The target is fimbrial protein hifB from Haemophilus influenzae.

Target sequence: MLDIPPKPDAAFLAKHGSFMQIAIRSRLKLFYRPAKLSLDPFDAMKKVVFKATPKGVLVDNQTPYYMNYIGLLHQNKPAKNVKMVAPFSQAVFEAKGVRSGDKLKWVLVNDYGADQEGDAIAQ

Starting nanobody sequence: QVQLQESGGGLVQAGGSLRLSCTASGRTFIIRTMGWFRQAPGKDREFVAAIRRNDGSTDNAGSVKGRFTISRDNAKNTVYLQMNSLKPEDTAVYYCAASLLRRAISESDYQYWGQGTQVTVSS

Folding the sequences together gives this model.
Amino acid sequence: MLDIPPKPDAAFLAKHGSFMQIAIRSRLKLFYRPAKLSLDPFDAMKKVVFKATPKGVLVDNQTPYYMNYIGLLHQNKPAKNVKMVAPFSQAVFEAKGVRSGDKLKWVLVNDYGADQEGDAIAQ
Amino acid sequence: QVQLQESGGGLVQAGGSLRLSCTASGRTFIIRTMGWFRQAPGKDREFVAAIRRNDGSTDNAGSVKGRFTISRDNAKNTVYLQMNSLKPEDTAVYYCAASLLRRAISESDYQYWGQGTQVTVSS
């Protein structure tokens, strides 16, 4: 069991009791990071690319963070097979009729167990 | 996916009470808000009440405020609508709905719907 590397307040960590992000980021505690981080997790959420495909939406996470998606909405309809997307990884979320330029809404659970919502444009 | 099943509808005399139930199954951990809508014959479906998973806060439509109470049992993935002081105008099909969004007040904010349960209030 490993602690989360980011510095959230202790009450927040205790309240959530989640080890999902802590366990995944446990190896970060083994090494001091001498250089400043270039991308904070909130900005990273905004850098994930969503591409229209015939099967739905290709979610391309070219960030160093896990993106624990719990929902993706197109025209207020939920995509299927929504899941966590590992760092530097891709997944396809199934949705009908997604076209380039369409607005999407995503929902994820962040490293601290809190829900985050945001928008994206399908490319 | 999330499935919703309503129960508890029926015929009741004006001034009476009914309690509706809605049980969620499937990927229930993604649900952030559950609510009730109703549709009277020839009318648009309208919001009745909603309850948020995270803090149990509720919203009620003005037309039912003080008469209807939404509540939950998170262990059973169930929400309830206690309907008191029923009027003939409350006659409708009542639908349970679930949303991936914490702020879900309009019909389009809800992604999952039950099949509805009839409530008939006689004079």
């Amino acid at each position: 069991m490993l602690d989360i590397p980011p510095k959230p307040d202790a009450a927040f960590l205790a309240k959530h009791g989640s080890f999902m992000q802590i366990a995944i980021r446990s190896r970060l505690k083994l090494f001091y990071r001498p250089a400043k981080l270039s991308l904070d997790p909130f900005d990273a959420m905004k850098k994930v690319v969503f591409k229209a495909t015939p099967k739905g939406v290709l979610v391309d996470n070219q960030t160093p963070y896990y993106m624990n998606y719990i929902g993706l909405l197109h025209q207020n309809k939920p995509a299927k097979n929504v899941k966590m997307v590992a760092p530097f990884s891709q997944a396809v979320f199934e949705a009908k009729g997604v076209r380039s330029g369409d607005k999407l809404k995503w929902v994820l659970v962040n490293d601290y167990g809190a829900d985050q919502e945001g928008d994206a444009i399908a490319q | 996916q999330v499935q919703l099943q309503e129960s508890g509808g029926g015929l009741v005399q004006a001034g009476g009470s009914l309690r509706l139930s809605c049980t969620a199954s499937g990927r229930t951990f993604i649900i952030r808000t559950m609510g009730w809508f109703r549709q009277a014959p020839g009318k648009d479906r309208e919001f009745v009440a909603a309850i948020r998973r995270n803090d149990g806060s509720t919203d009620n439509a003005g037309s039912v405020k003080g008469r209807f109470t939404i509540s939950r049992d998170n262990a059973k993935n169930t929400v309830y609508l206690q309907m008191n002081s029923l009027k003939p105008e409350d006659t409708a099909v009542y639908y349970c709905a679930a949303s991936l969004l914490r702020r879900a007040i309009s019909e389009s904010d809800y992604q999952y719907w039950g099949q509805g349960t009839q409530v008939t209030v006689s004079s």

All structures and binding outcomes here are computational predictions, and none has been measured.

The first design mutates the binder's arginine 102 to glutamate (numbering is sequential along each chain). Arg102, in CDR3, makes a backbone hydrogen bond to the target's Glu117. Swap in glutamate and the nanobody ends up a weaker predicted binder. Glu102 only grazes Glu117, although the binder's Ser108 gains a backbone hydrogen bond to target Asn76. A negative charge is probably unwelcome beside the target's acidic Asp115 and Glu117.

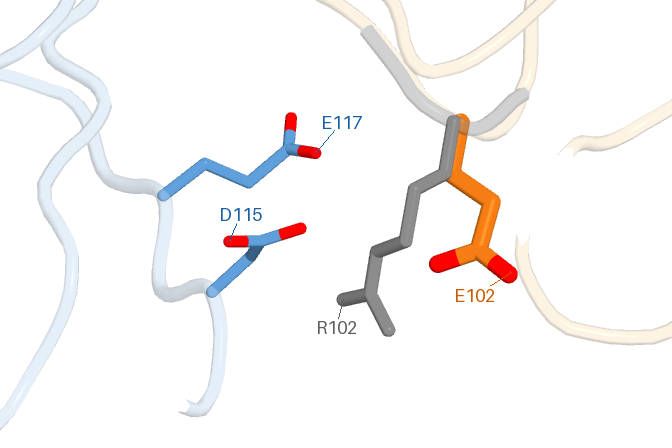
Arginine 102 to glutamate near target Asp115 and Glu117, with the old side chain gray, the new one orange and target residues blue. In every panel, a dashed line is a polar contact in that particular model; some don't hold up in repeat predictions, and the text doesn't count them.

The next design changes tyrosine 110 to phenylalanine, at a CDR3 position with no stable target contact. The computed effect on binding is favorable, and this becomes the parent sequence, the base for further mutations. Phe110 makes no stable contact either, but the binder's Gln1 gains a hydrogen bond to the backbone of target Ala79, and Arg102 settles against target Asp115. Removing the hydroxyl may help indirectly, by shifting how the loop sits.

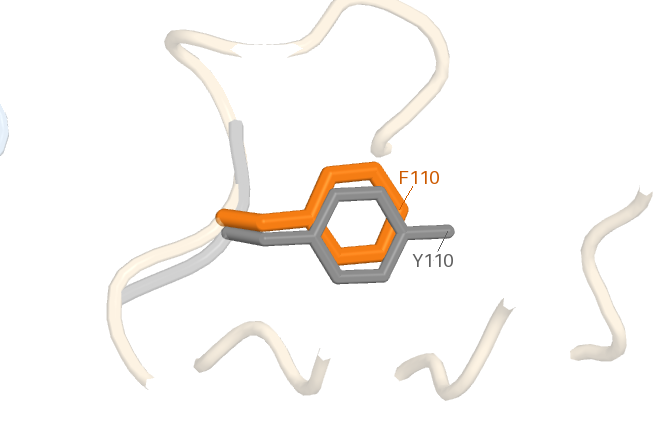
Tyrosine 110 to phenylalanine, with no target residue near enough to draw.

Two CDR3 mutations come together, arginine 102 to leucine and tyrosine 112 to arginine. Arg102 touches the target's Asp115 and Glu117, and Tyr112 rests on its Pro78. Predicted affinity comes out far behind that of the parent sequence. Leu102 keeps both contacts, but Arg112 hardly reaches Pro78, and the Gln1 hydrogen bond disappears, while the binder's Arg32 picks up target Ile70. Losing the ring against proline is a plausible cause, though losing the charge at 102 could also matter.

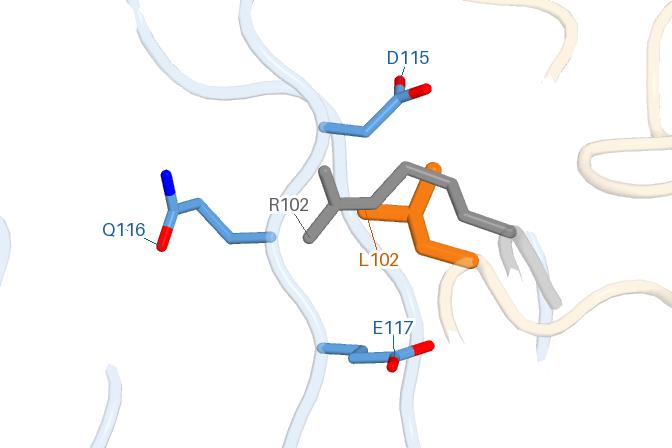
Arginine 102 to leucine, with target Asp115, Gln116 and Glu117.

In CDR1, isoleucine 30 to phenylalanine is paired with arginine 32 to asparagine. Ile30 brushes target Ile70, while Arg32 lies against target Asp115 and forms a salt bridge with it. With this pair, the nanobody likely ranks far below the parent sequence as a binder. It can no longer be placed reliably on the target. Neutral asparagine cannot keep the salt bridge, and phenylalanine may be too bulky, but these effects are not separated.

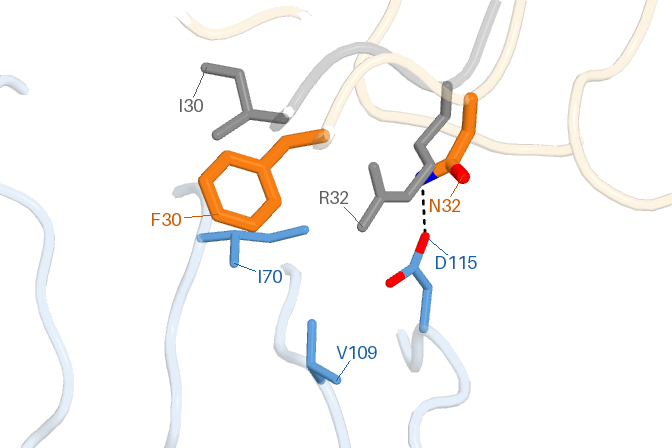
Arginine 32 to asparagine and isoleucine 30 to phenylalanine, with target Ile70, Val109 and Asp115.

Arginine 32 to histidine changes only the salt-bridge partner of target Asp115. The mutation appears to impair predicted binding severely. Again no dependable bound arrangement emerges. Histidine is shorter and mostly uncharged at neutral pH, so both replacements suggest that this position needs arginine's reach and charge.

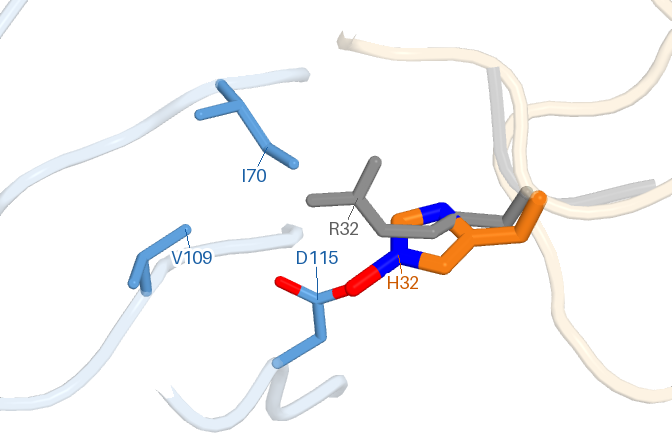
Arginine 32 to histidine, with target Ile70, Val109 and Asp115.

Serine 108 to threonine alters a CDR3 residue in light contact with target Asn76. Swap it in and the nanobody is expected to bind much like the parent sequence, which keeps serine. Thr108 touches Asn76 just as lightly, so the extra methyl group seems to find little to do.

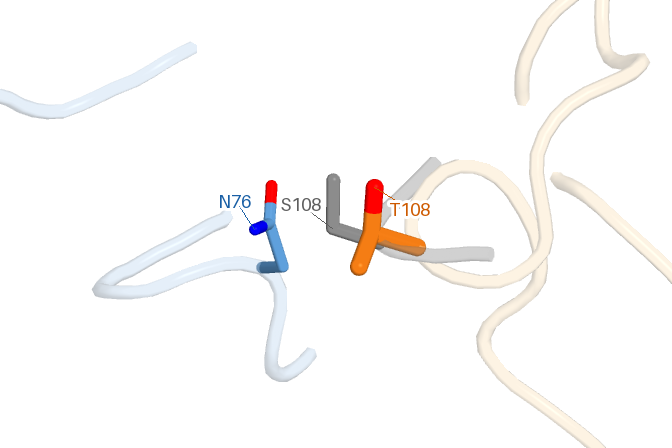
Serine 108 to threonine beside target Asn76.

Leucine 101 to arginine replaces a CDR3 side chain that nestles against the target's Leu73 and Lys105. The modelled effect on binding is strongly unfavorable. The variant has no well-defined position on the target. Arginine presumably spoils a nonpolar contact with Leu73 while bringing positive charge close to Lys105.

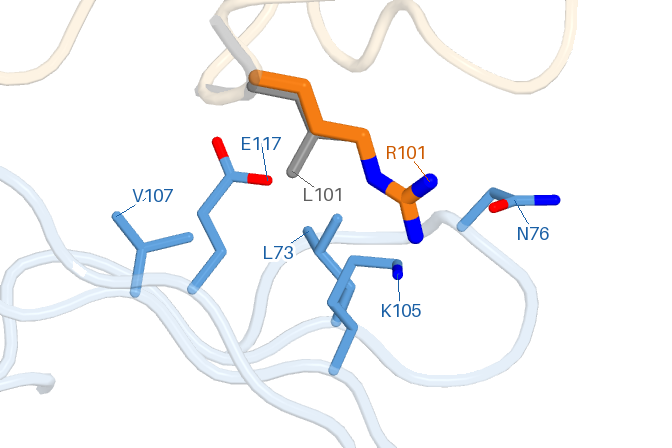
Leucine 101 to arginine, overlaid on the parent's pose, with target Leu73, Asn76, Lys105, Val107 and Glu117.

Another design combines isoleucine 30 to threonine with the reversion of phenylalanine 110 to tyrosine. Ile30 only skims target Ile70, and Phe110 has no lasting contact. Predicted affinity comes out about even with that of the parent sequence, and neither mutation is kept. Thr30 sits more firmly against Ile70, while Tyr110 still lacks a partner. Since phenylalanine was earlier preferred at 110, threonine may be offsetting the reversion.

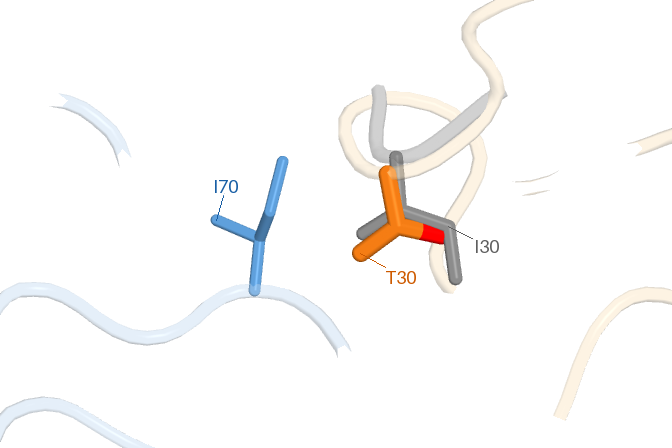
Isoleucine 30 to threonine beside target Ile70.

Glutamine 111 to alanine trims a CDR3 side chain that lies against the target's Leu73 and Pro78. With alanine, the nanobody is predicted to rank far below the parent sequence as a binder. Its placement on the target becomes uncertain. A lone methyl group probably cannot cover the surface that glutamine spans.

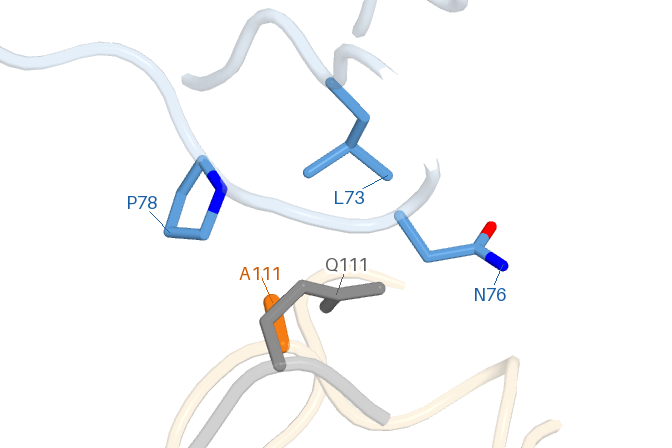
Glutamine 111 to alanine, with target Leu73, Asn76 and Pro78.

Arginine 27 to tyrosine accompanies tyrosine 112 to phenylalanine. Arg27, in CDR1, grazes the target's Ile70 and Val82, and Tyr112 leans on its Pro78. The pair appears to impair binding in the model. Phe112 preserves the proline contact, but Tyr27 has no stable partner and the Gln1 hydrogen bond to target Ala79 is lost. That points toward position 27, without excluding a role for the hydroxyl at 112.

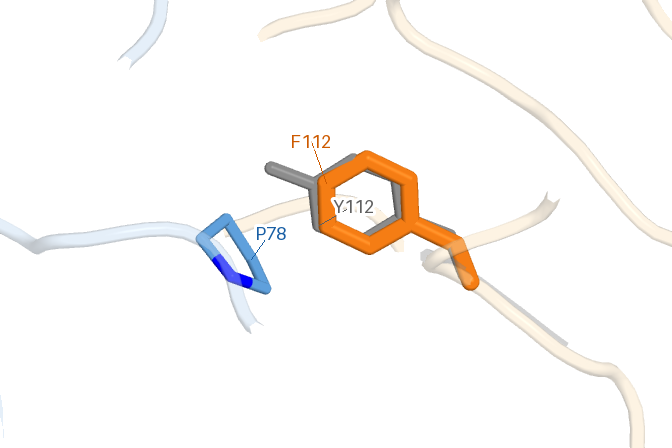
Tyrosine 112 to phenylalanine beside target Pro78.

Leucine 101 to tyrosine and serine 108 to tyrosine add two rings to CDR3. Leu101 contacts the target's Leu73 and Lys105, and Ser108 brushes its Asn76. Swap both in and the result is a weaker predicted binder. Tyr101 keeps Leu73 but trades Lys105 for Glu117, and Tyr108 makes a backbone hydrogen bond to Asn76. The binder's Ile30 also closes on target Ile70, and Arg102 forms a salt bridge with target Asp115. These added contacts do not explain the decline; either ring may fit poorly.

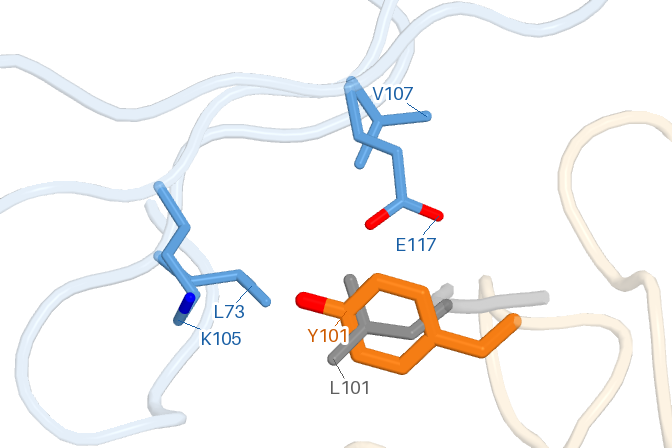
Leucine 101 to tyrosine, with target Leu73, Lys105, Val107 and Glu117.

Arginine 27 to tryptophan revisits the residue that skims the target's Ile70 and Val82. The computed effect on binding is unfavorable. Trp27 retains only a faint touch on Val82, and the Gln1 hydrogen bond is lost again, although Arg102 gains a salt bridge to target Glu117. Both designs with a ring at 27 lose that hydrogen bond, suggesting that aromatics here disturb the binder's N-terminus.

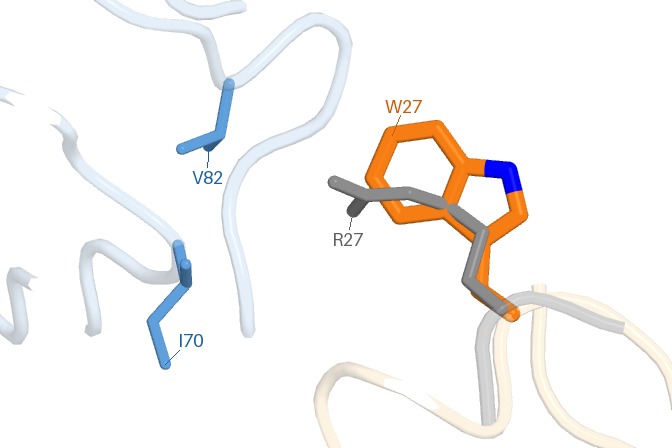
Arginine 27 to tryptophan, with target Ile70 and Val82.

Aspartate 109 to glutamate lengthens a CDR3 side chain that has no persistent target contact. Predicted affinity comes out ahead, and this design becomes the parent sequence. Glu109 has no persistent partner either, so the contacts do not explain the gain.

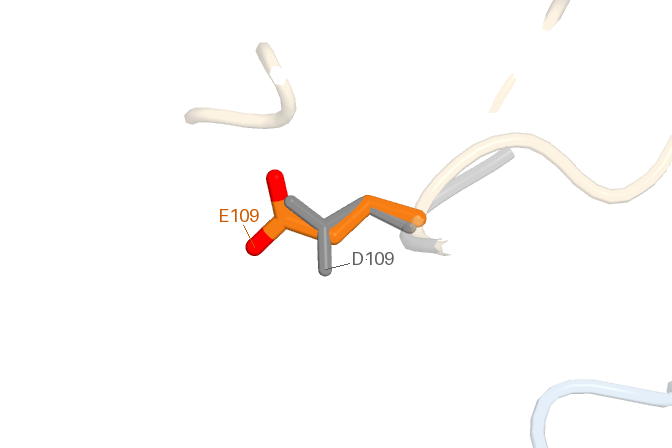
Aspartate 109 to glutamate, with no target residue near enough to draw.

Leucine 101 to tyrosine now comes alone. In this parent sequence, Leu101 sits against the target's Leu73, Lys105 and Glu117. With tyrosine, the nanobody is expected to rank below the parent sequence as a binder. Tyr101 holds Leu73 and Glu117 and reaches target Val107, but again gives up Lys105. Together with the arginine result, this suggests a site suited to a compact, nonpolar side chain.

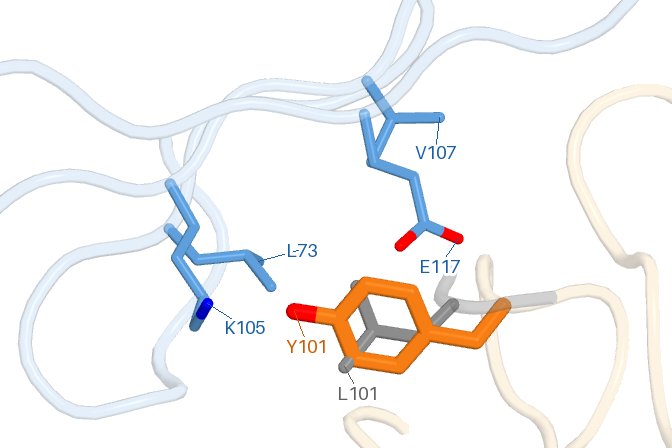
Leucine 101 to tyrosine as a single mutation, with target Leu73, Lys105, Val107 and Glu117.

Isoleucine 30 to threonine returns alongside leucine 100 to isoleucine. Here Ile30 rests on target Ile70, and Leu100, in CDR3, on target Leu73. The pair appears to improve predicted binding, and both mutations are kept. Thr30 maintains the Ile70 contact, while Ile100 spreads across the target's Gly71, Leu73 and Val107. Isoleucine branches closer to the backbone and may fit these strands more snugly, though neither mutation is tested alone.

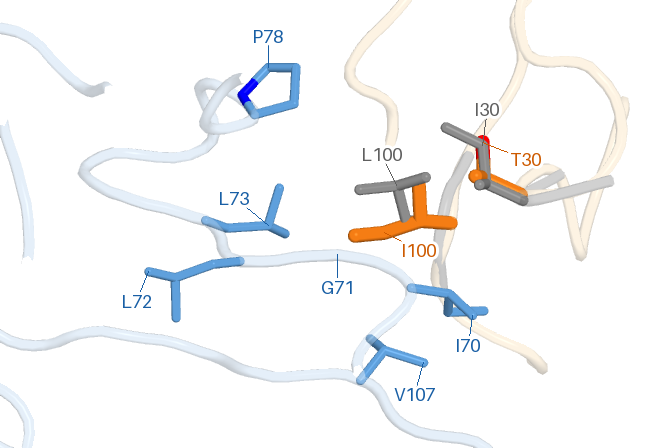
Leucine 100 to isoleucine and isoleucine 30 to threonine, with target Ile70, Gly71, Leu72, Leu73, Pro78 and Val107.

This last design is the best overall, carrying Thr30, Ile100, Glu109 and Phe110. It is predicted to bind far better than the starting nanobody, and its interface is modelled with confidence.

Final sequence: QVQLQESGGGLVQAGGSLRLSCTASGRTFTIRTMGWFRQAPGKDREFVAAIRRNDGSTDNAGSVKGRFTISRDNAKNTVYLQMNSLKPEDTAVYYCAASILRRAISESEFQYWGQGTQVTVSS

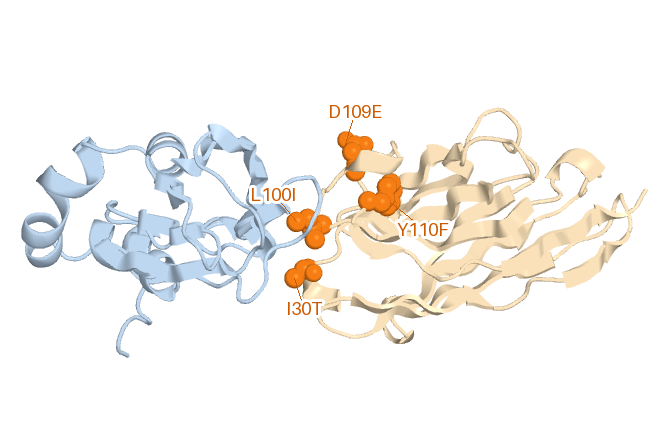
The final complex, with the target pale blue, the binder pale orange and side chains that differ from the start as orange spheres.

The predictions favor a binder that covers the target's nonpolar strand surface around Leu73 and Val107 and meets its acidic residues with positive charge. On the binder, that means compact aliphatic side chains at 100 and 101, Arg32 for the salt bridge to Asp115, and Arg102, which in the final design lies against Asp115 and pairs with Glu117.

Along the target's Asn76 and Pro78 loop, they favor the binder's Gln111, which contacts both residues as well as Leu73, and probably an aromatic ring at 112. Binder positions 108 and 110 end up making backbone hydrogen bonds to Asn76. Serine and threonine serve about equally at 108, Glu109 and Phe110 are preferred for reasons that seem indirect, and threonine suffices at 30 against target Ile70.

The predictions argue most strongly against replacing the binder's Arg32, cutting back Gln111 or putting arginine at 101. They also disfavor tyrosine at 101, an acid at 102, aromatics at 27, and the combination of Leu102 with Arg112.